Side-chain substitutions in a minibinder against Protein SprT-like

The target was Protein SprT-like: MDEQQLQQLTEQLSLTYFKKPFRHRAYFNSRLKTTGGRYLLNSHNIELNKKYLTEHGQKELEGIIKHELCHYHLHLEGKGYKHRDKDFRTLLKEVGAPRFCTPLEKEKKPQRKVRTYKCEACGQTFLRKRKMDTSRYVCGKCGGKIKEIIKKG

The starting design was a 70-residue minibinder: QEEELEYVMGSREELMRILDRALNMAEAGYSYREISRFVMRRSSYGLDELAREMGFRSFRAYYERVKRLQ

Predicted starting complex, target first:
């Protein structure tokens, strides 16, 4: 997919799902690392990360484009365009756009020198850089007791 | 016009990393306002909004728990 094809796809999605033309530019930005896409408030352009197309396919890219088009159309119409705004959340659901992109392969690697904690009740694990006070903290999922898992090393 | 020049989309994993960096900033003595600005710029979320998206009641509640660990 080249940039002309990306522009055409964005225009098509805008008409199909939003019933409104996309009047600005959509392009790939290779400097985006883990960001899936972004909407630029000043230029009204949309930038996409090509890695999401390459690793996850066109359906993932289309979801990211629809997400950014929610910001675009709401912003230009003077409506609530921020993630927490009701207008944005409603429009996102209406067009079937995701809130989050699927992580890239490199994002799945854990950070070095982290402590691992595990809930004794539900088995949920937690990664922390600093020691957690397990006498005061409980599992955020189920309320169970948390224990640090210490690797022999 | 200022720190809201763009709205970004990321994975849940990326957002959690940003929240962890916010925690590190709090432990280093940055103000709530400085941390909120950093989080907004990187994630397009408010600080408490991001904390709630990641499963916590608020950033302050999360920060206070971690602070008591030290």
């Amino acid at each position: 997919m080249d940039e002309q094809q990306l522009q055409q796809l964005t225009e098509q999605l805008s008409l199909t799902y939003f019933k409104k033309p996309f009047r600005h530019r959509a392009y790939f930005n290779s400097r985006l690392k883990t960001t899936g896409g972004r909407y630029l408030l000043n230029s009204h352009n949309i930038e996409l990360n090509k890695k999401y197309l390459t690793e996850h396919g066109q359906k993932e890219l289309e979801g990211i484009i629809k997400h950014e088009l929610c910001h675009y159309h709401l912003h230009l119409e003077g409506k609530g365009y921020k993630h927490r705004d009701k207008d944005f959340r409603t429009l996102l659901k209406e067009v079937g756009a995701p809130r989050f992109c699927t992580p890239l392969e490199k994002e799945k690697k854990p950070q070095r020198k982290v402590r691992t904690y595990k809930c004794e009740a539900c088995g949920q694990t937690f990664l922390r850089k600093r020691k957690m006070d397990t006498s005061r903290y409980v599992c955020g999922k189920c309320g169970g007791k948390i224990k640090e898992i210490i690797k022999k090393g | 016009q200022e720190e809201e020049l763009e709205y970004v989309m990321g994975s849940r994993e990326e957002l959690m990393r940003i929240l962890d960096r916010a925690l590190n900033m709090a432990e280093a003595g940055y103000s709530y306002r400085e941390i909120s600005r950093f989080v907004m710029r990187r994630s397009s979320y408010g600080l408490d909004e991001l904390a709630r998206e990641m499963g916590f009641r608020s950033f302050r509640a999360y920060y206070e728990r971690v602070k008591r660990l030290q």

The site centred on a target strand, Gly36 to Leu40, which paired with the binder's strand at residues 6 to 9. Beside it lay a largely hydrophobic pocket formed by target Ile64, His67, Pro98, Phe100 and Cys101, while target Lys82, Arg84 and Arg99 offered positive charges. All structures and outcomes here were computed, and none was measured. Each candidate carried two binder substitutions and was compared with the parent, the best design up to that point.

The first candidate combined Glu4→His, at a loop residue salt-bridged to target Lys82, with Arg65→Gly, off the interface in helix 4. The predicted effect was neutral, and the parent stayed. His4 only grazed target Leu41, suggesting that the salt bridge was dispensable.

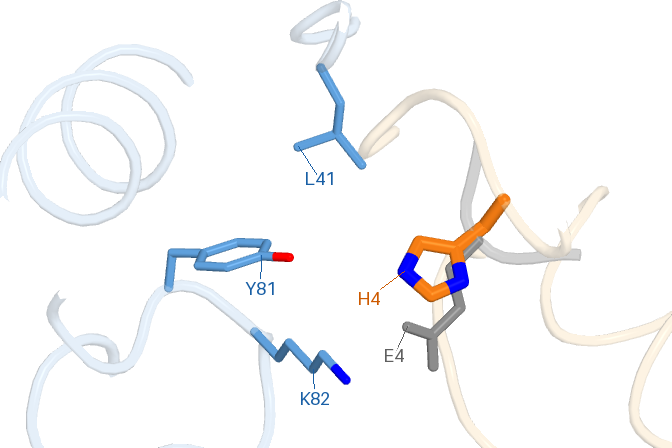
Glu4→His with target Leu41, Tyr81 and Lys82, showing the old side chain in gray, the new in orange and the target's residues in blue. Each close-up shows one of several predicted models, with close polar atoms joined by dashes; the text follows the consensus of the predictions, so the two can differ.

Glu4→Pro replaced the same glutamate, alongside Glu49→Asp in helix 3, where Glu49 had leaned on target Arg84 and hydrogen-bonded to its backbone. This candidate was a much better predicted binder and became the parent. Asp49 formed a salt bridge with that arginine, and binder Glu3 gained contacts with target Leu41 and Tyr81. The shorter acid may have placed its charge better, and proline may have stiffened the loop, but neither was tested alone.

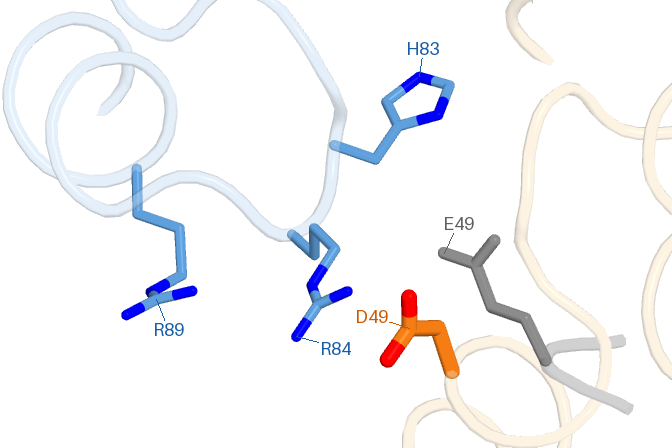
Glu49→Asp with target His83, Arg84 and Arg89.

Met9→Thr changed the strand residue filling the hydrophobic pocket, and Glu53→Met changed a helix 3 residue that bridged to target Arg99 and touched Phe100. The pair underperformed badly in silico, yielding no reliable binding pose. Threonine was probably too short for the pocket, and methionine could not keep the salt bridge.

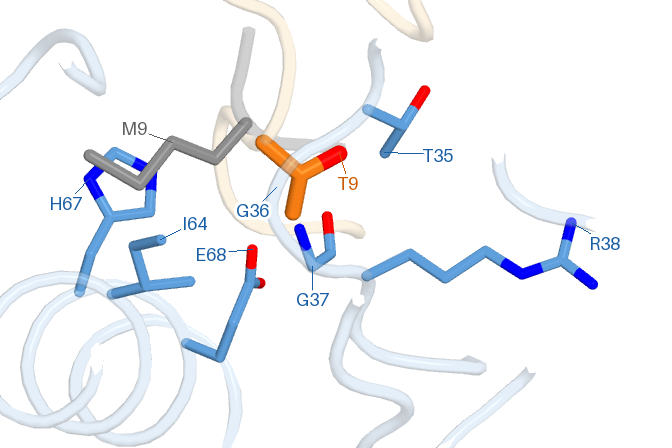
Met9→Thr, overlaid on the parent's pose, with target Gly36, Gly37, Ile64 and His67.

Val8→His altered a strand residue resting against target Thr35 and Arg38, while Ser44→Tyr altered a loop residue with a backbone hydrogen bond to target His83. The predicted effect was negative. His8 hydrogen-bonded to target Thr35, but the binder shifted and Tyr44 made no lasting contact. Either larger side chain may have disturbed the fit.

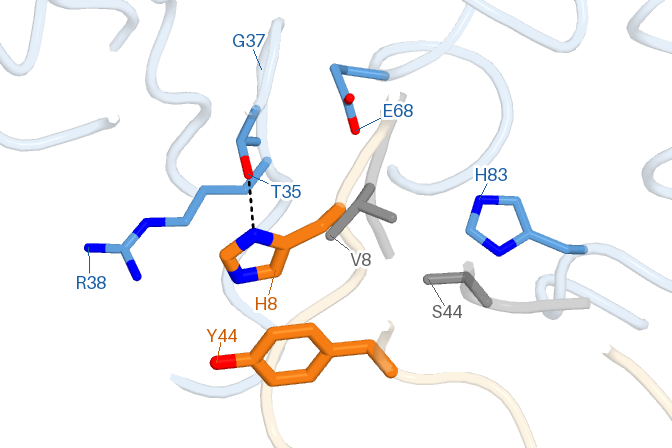
Val8→His and Ser44→Tyr with target Thr35, Arg38 and His83.

Next came Glu3→Phe and Asp20→Gln. Binder Glu3 had contacted target Leu41 and Tyr81, whereas Asp20, in helix 1, had only brushed target Lys129 and Arg130. The candidate matched the parent in silico and was not kept. Phe3 lost its hold while Gln20 engaged target Thr125, Phe126 and Arg128, so losses and gains may have cancelled.

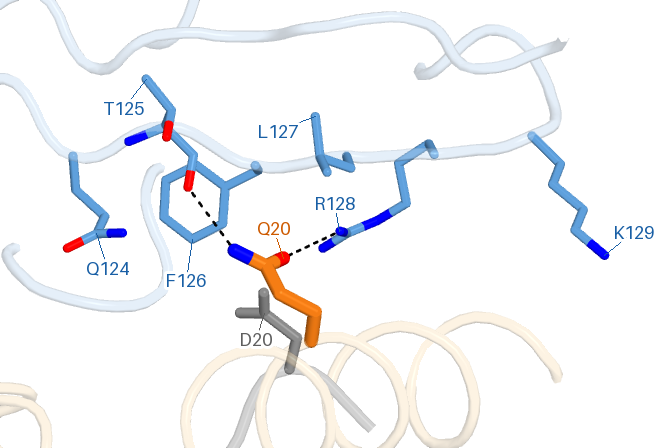
Asp20→Gln with target Thr125, Phe126 and Arg128.

Met54→Gln, at a helix 3 residue lying against target Phe100, was paired with Arg68→Met, off the interface in helix 4. The result was a far poorer predicted binder, with no dependable placement. A polar amide plausibly suited the aromatic ring less than methionine had, although the helix 4 change could also have mattered.

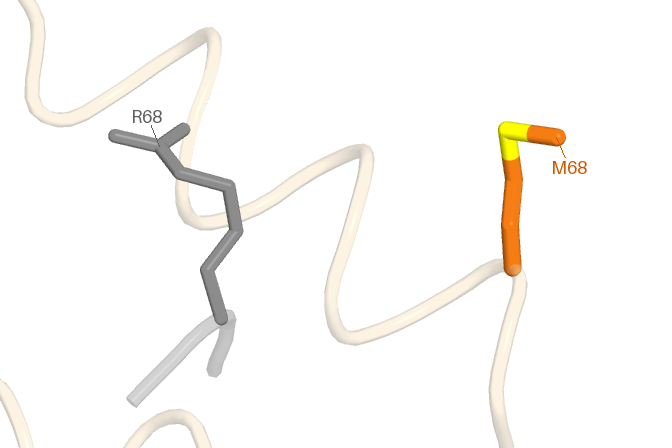
Arg68→Met, overlaid on the parent's pose, with no target residue near enough to draw.

Glu53→Tyr replaced the acid facing target Arg99, and Val66→Thr changed a helix 4 residue without a regular target partner. The predicted effect was strongly negative, and the pose became uncertain. Loss of the charge pair was one likely cause; threonine might also have weakened the binder's own packing.

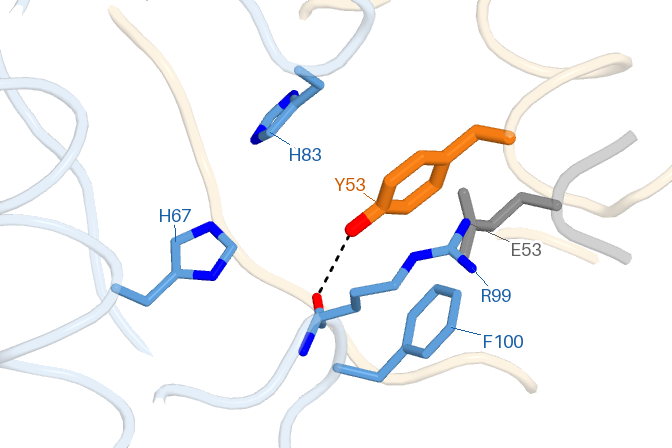
Glu53→Tyr with target His67, His83, Arg99 and Phe100.

Tyr7→Phe came with Leu23→Asp. Binder Tyr7 had paired with the backbone of target Tyr39 and nestled among Leu41, His71, Tyr81 and Lys82, while binder Leu23 sat off the interface in helix 1. The candidate greatly underperformed in silico and could not be placed reliably. The missing hydroxyl may have mattered, or aspartate may have destabilized the helix.

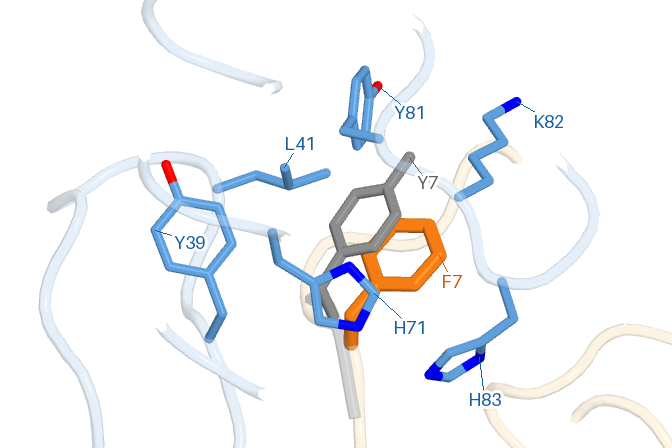
Tyr7→Phe with target Tyr39, Leu41, His71, Tyr81 and Lys82.

Tyr7→Asn removed that aromatic ring, and Arg17→Asn removed a helix 1 salt bridge to target Glu107. This was a much poorer predicted binder, lacking a trustworthy pose. Small, neutral asparagine presumably replaced neither the ring's packing nor arginine's reach and charge.

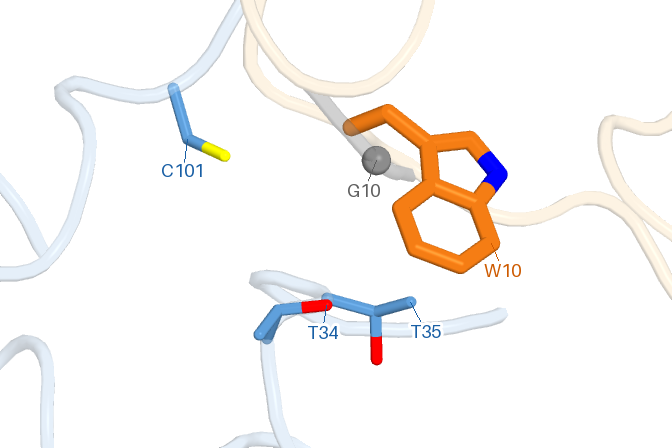
Tyr7→Asn with target Tyr39, Leu41, His71 and Tyr81.

Pro4→Ile changed a residue that skimmed target Leu41, and Gly10→Trp added a side chain where the binder's backbone bonded to target Cys101. The predicted effect was negative. Trp10 kept that bond and lay against target Thr34 and Thr35, but binder Glu3 lost its contacts. Removing proline may have loosened the loop, or tryptophan may have been too bulky.

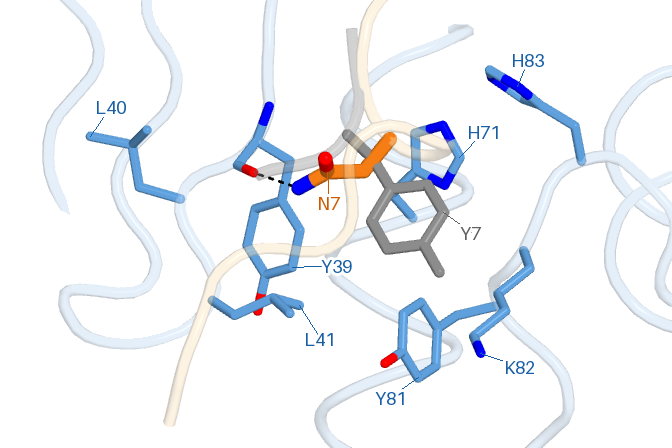
Gly10→Trp with target Thr34, Thr35 and Cys101.

Met9→Phe and Gly10→Leu changed the pocket residue and the same glycine together. The candidate outperformed the parent in silico and replaced it. In a shifted pose, Phe9 retained the pocket contacts and also reached target Arg99, while Leu10 met target Thr35. Added packing with intact backbone bonds was a plausible reason, though either substitution could have been responsible.

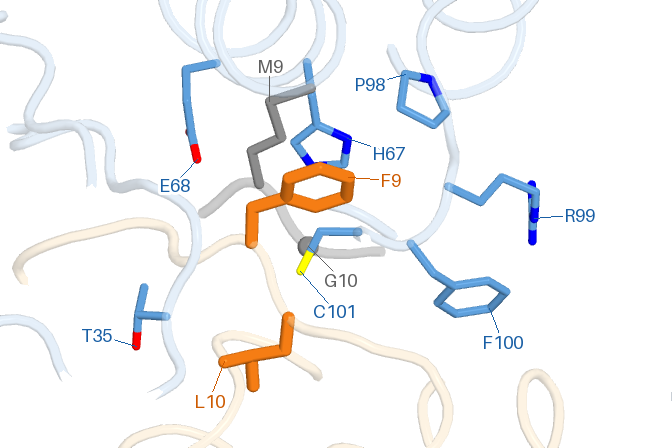
Met9→Phe and Gly10→Leu with target Thr35, His67, Arg99, Phe100 and Cys101.

Ser43→His, at a helix 2 residue grazing target His83, accompanied Arg57→Leu, at a loop residue with no persistent contact. The predicted effect was strongly negative. Neither new residue engaged the target, but the binder moved and its Met54 left target Phe100. The contacts did not explain so large a drop.

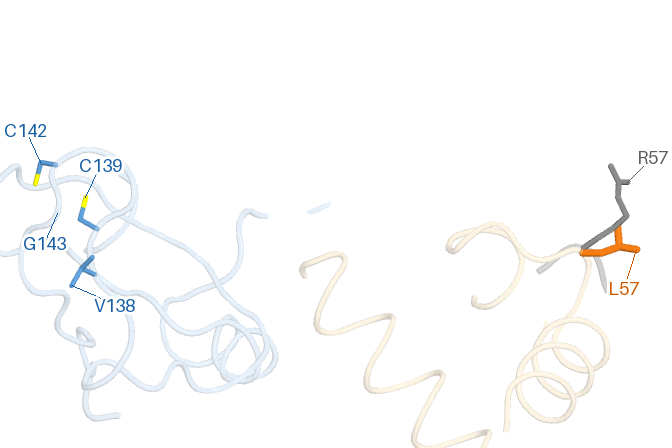
Arg57→Leu with target Val138, Cys139, Cys142 and Gly143.

Phe9→Arg changed the pocket's occupant, and Met16→Trp enlarged a helix 1 residue outside the interface. The candidate was a far poorer predicted binder, and no convincing pose emerged. Burying a charge among nonpolar side chains was probably costly, although tryptophan's share was unknown.

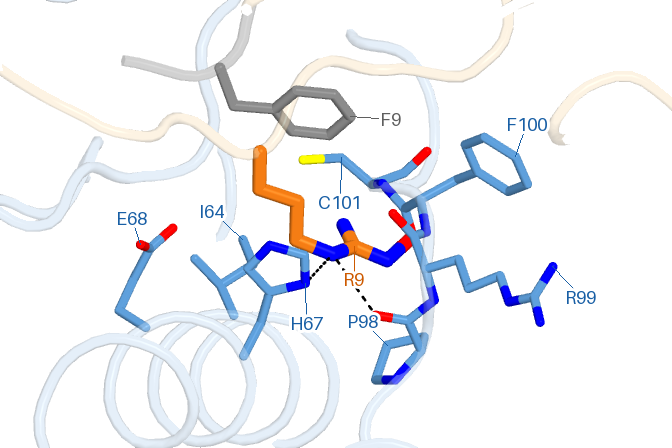
Phe9→Arg with target Ile64, His67, Pro98 and Phe100.

Tyr45→Thr and Met54→Tyr replaced residues resting on target His83 and Phe100, respectively. Together they underperformed severely in silico. Thr45 hydrogen-bonded to the histidine, but Tyr54 only skimmed target Gln124 to Phe126, and binder Glu53 also left the Phe100 ring of the target. Uncovering that ring may have outweighed new contacts elsewhere.

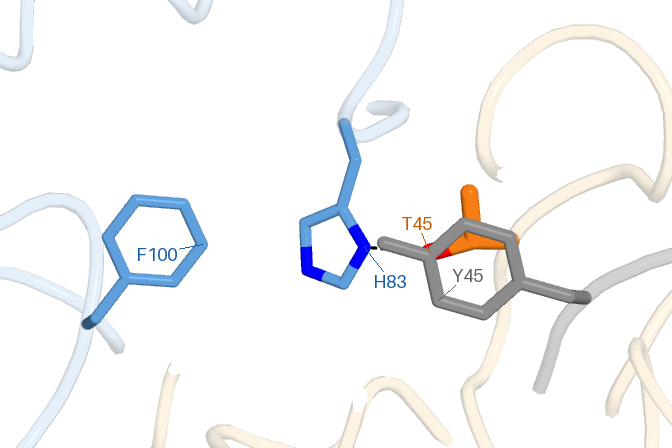
Tyr45→Thr with target His83 and Phe100.

Phe9→Met, in the pocket, was combined with Ala26→Leu, at a helix 1 position without stable target contact. The predicted effect was positive, making this the parent. The pose shifted, Met9 held the pocket without touching target Arg99, and binder Glu14 settled against target Thr34. Leu26 stayed off the interface and may have supported the fold, but the contacts left the cause unclear.

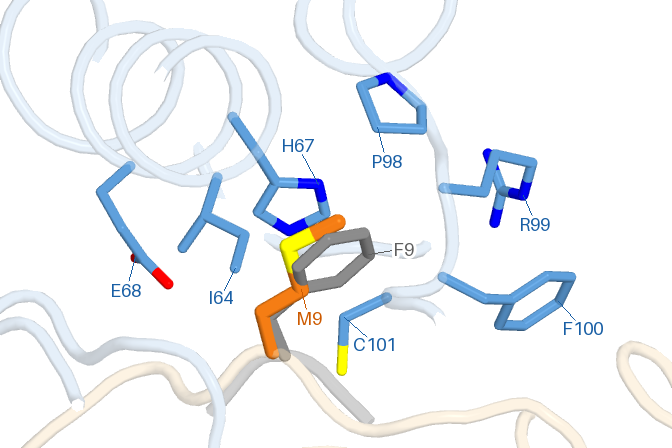
Phe9→Met with target Ile64, His67, Pro98, Phe100 and Cys101.

Glu6→Gln and Val8→Thr both lay on the binder's strand, where Glu6 had salt-bridged to target Arg38 and Val8 had touched target Thr35 and Arg38. Predicted binding was essentially unchanged, so the parent remained. Gln6 hydrogen-bonded to the arginine, and Thr8 kept valine's contacts while adding a backbone hydrogen bond with target His83. Similar shapes apparently sufficed.

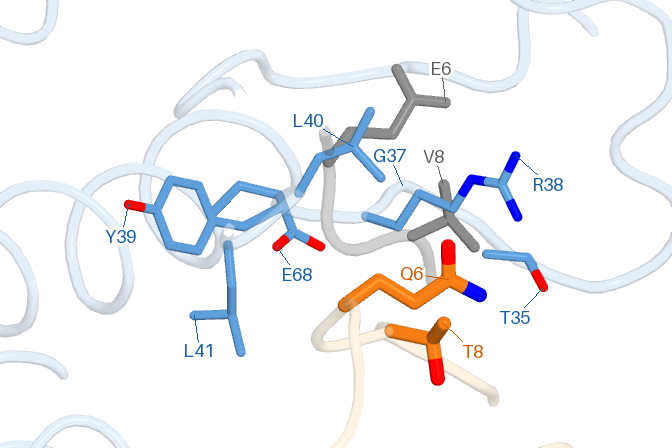
Glu6→Gln and Val8→Thr with target Thr35, Arg38 and Leu40.

Asp49→Leu and Glu53→Phe replaced helix 3 acids, the former paired with target Arg84 and the latter now with target Arg89 and Arg99. This gave a much poorer predicted binder. Leu49 and Phe53 still touched target Arg84 and Arg99, respectively, suggesting that packing could not stand in for complementary charge.

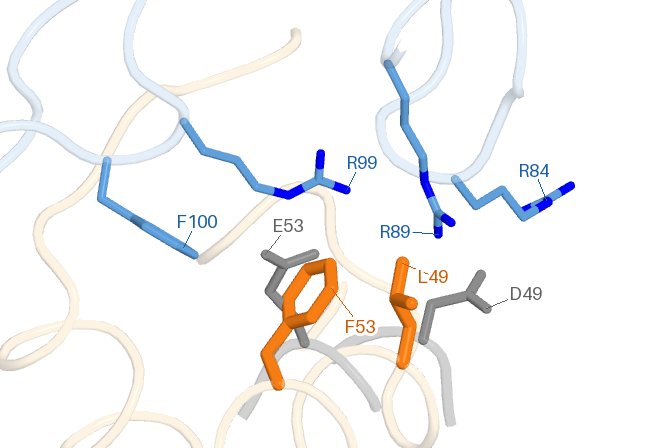
Asp49→Leu and Glu53→Phe with target Arg84, Arg89, Arg99 and Phe100.

Val8→Glu, at the residue against target Thr35 and Arg38, was joined by Leu19→Phe, off the interface in helix 1. The candidate underperformed in silico. Glu8 hydrogen-bonded to target Thr35 and helix 1 gained contacts, but binder Asp49 lost its salt bridge and binder Met54 left target Phe100. Those helix 3 losses may have outweighed the gains.

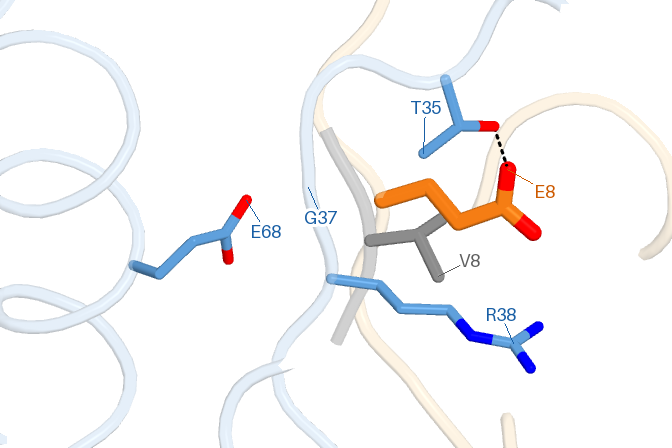
Val8→Glu with target Thr35, Gly37, Arg38 and Glu68.

The best design overall carried Glu4→Pro, Gly10→Leu, Ala26→Leu and Glu49→Asp, with methionine again at position 9. It was a much better predicted binder than the start, with a confidently modelled interface.

Its sequence was: QEEPLEYVMLSREELMRILDRALNMLEAGYSYREISRFVMRRSSYGLDDLAREMGFRSFRAYYERVKRLQ

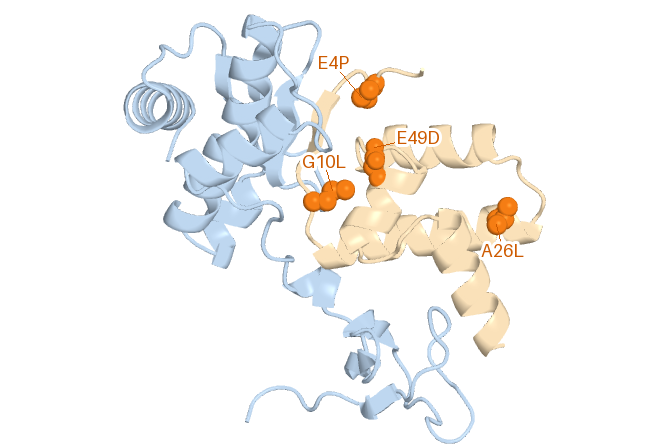
The final complex, with the target pale blue, the binder pale orange and side chains that differ from the start as orange spheres.

Because substitutions came in pairs, preferences at single positions remained inferences. The predictions favored a binder strand paired with the target's, carrying tyrosine at 7, compact valine or threonine at 8, and methionine or phenylalanine at 9 for the pocket, flanked by proline at 4 and leucine at 10. In helix 3 they favored acids at 49 and 53, facing target Arg84, Arg89 and Arg99, and methionine at 54 against target Phe100. They disfavored small polar or charged residues in the pocket, uncharged replacements for those acids, and peripheral contacts gained at the expense of this central interface.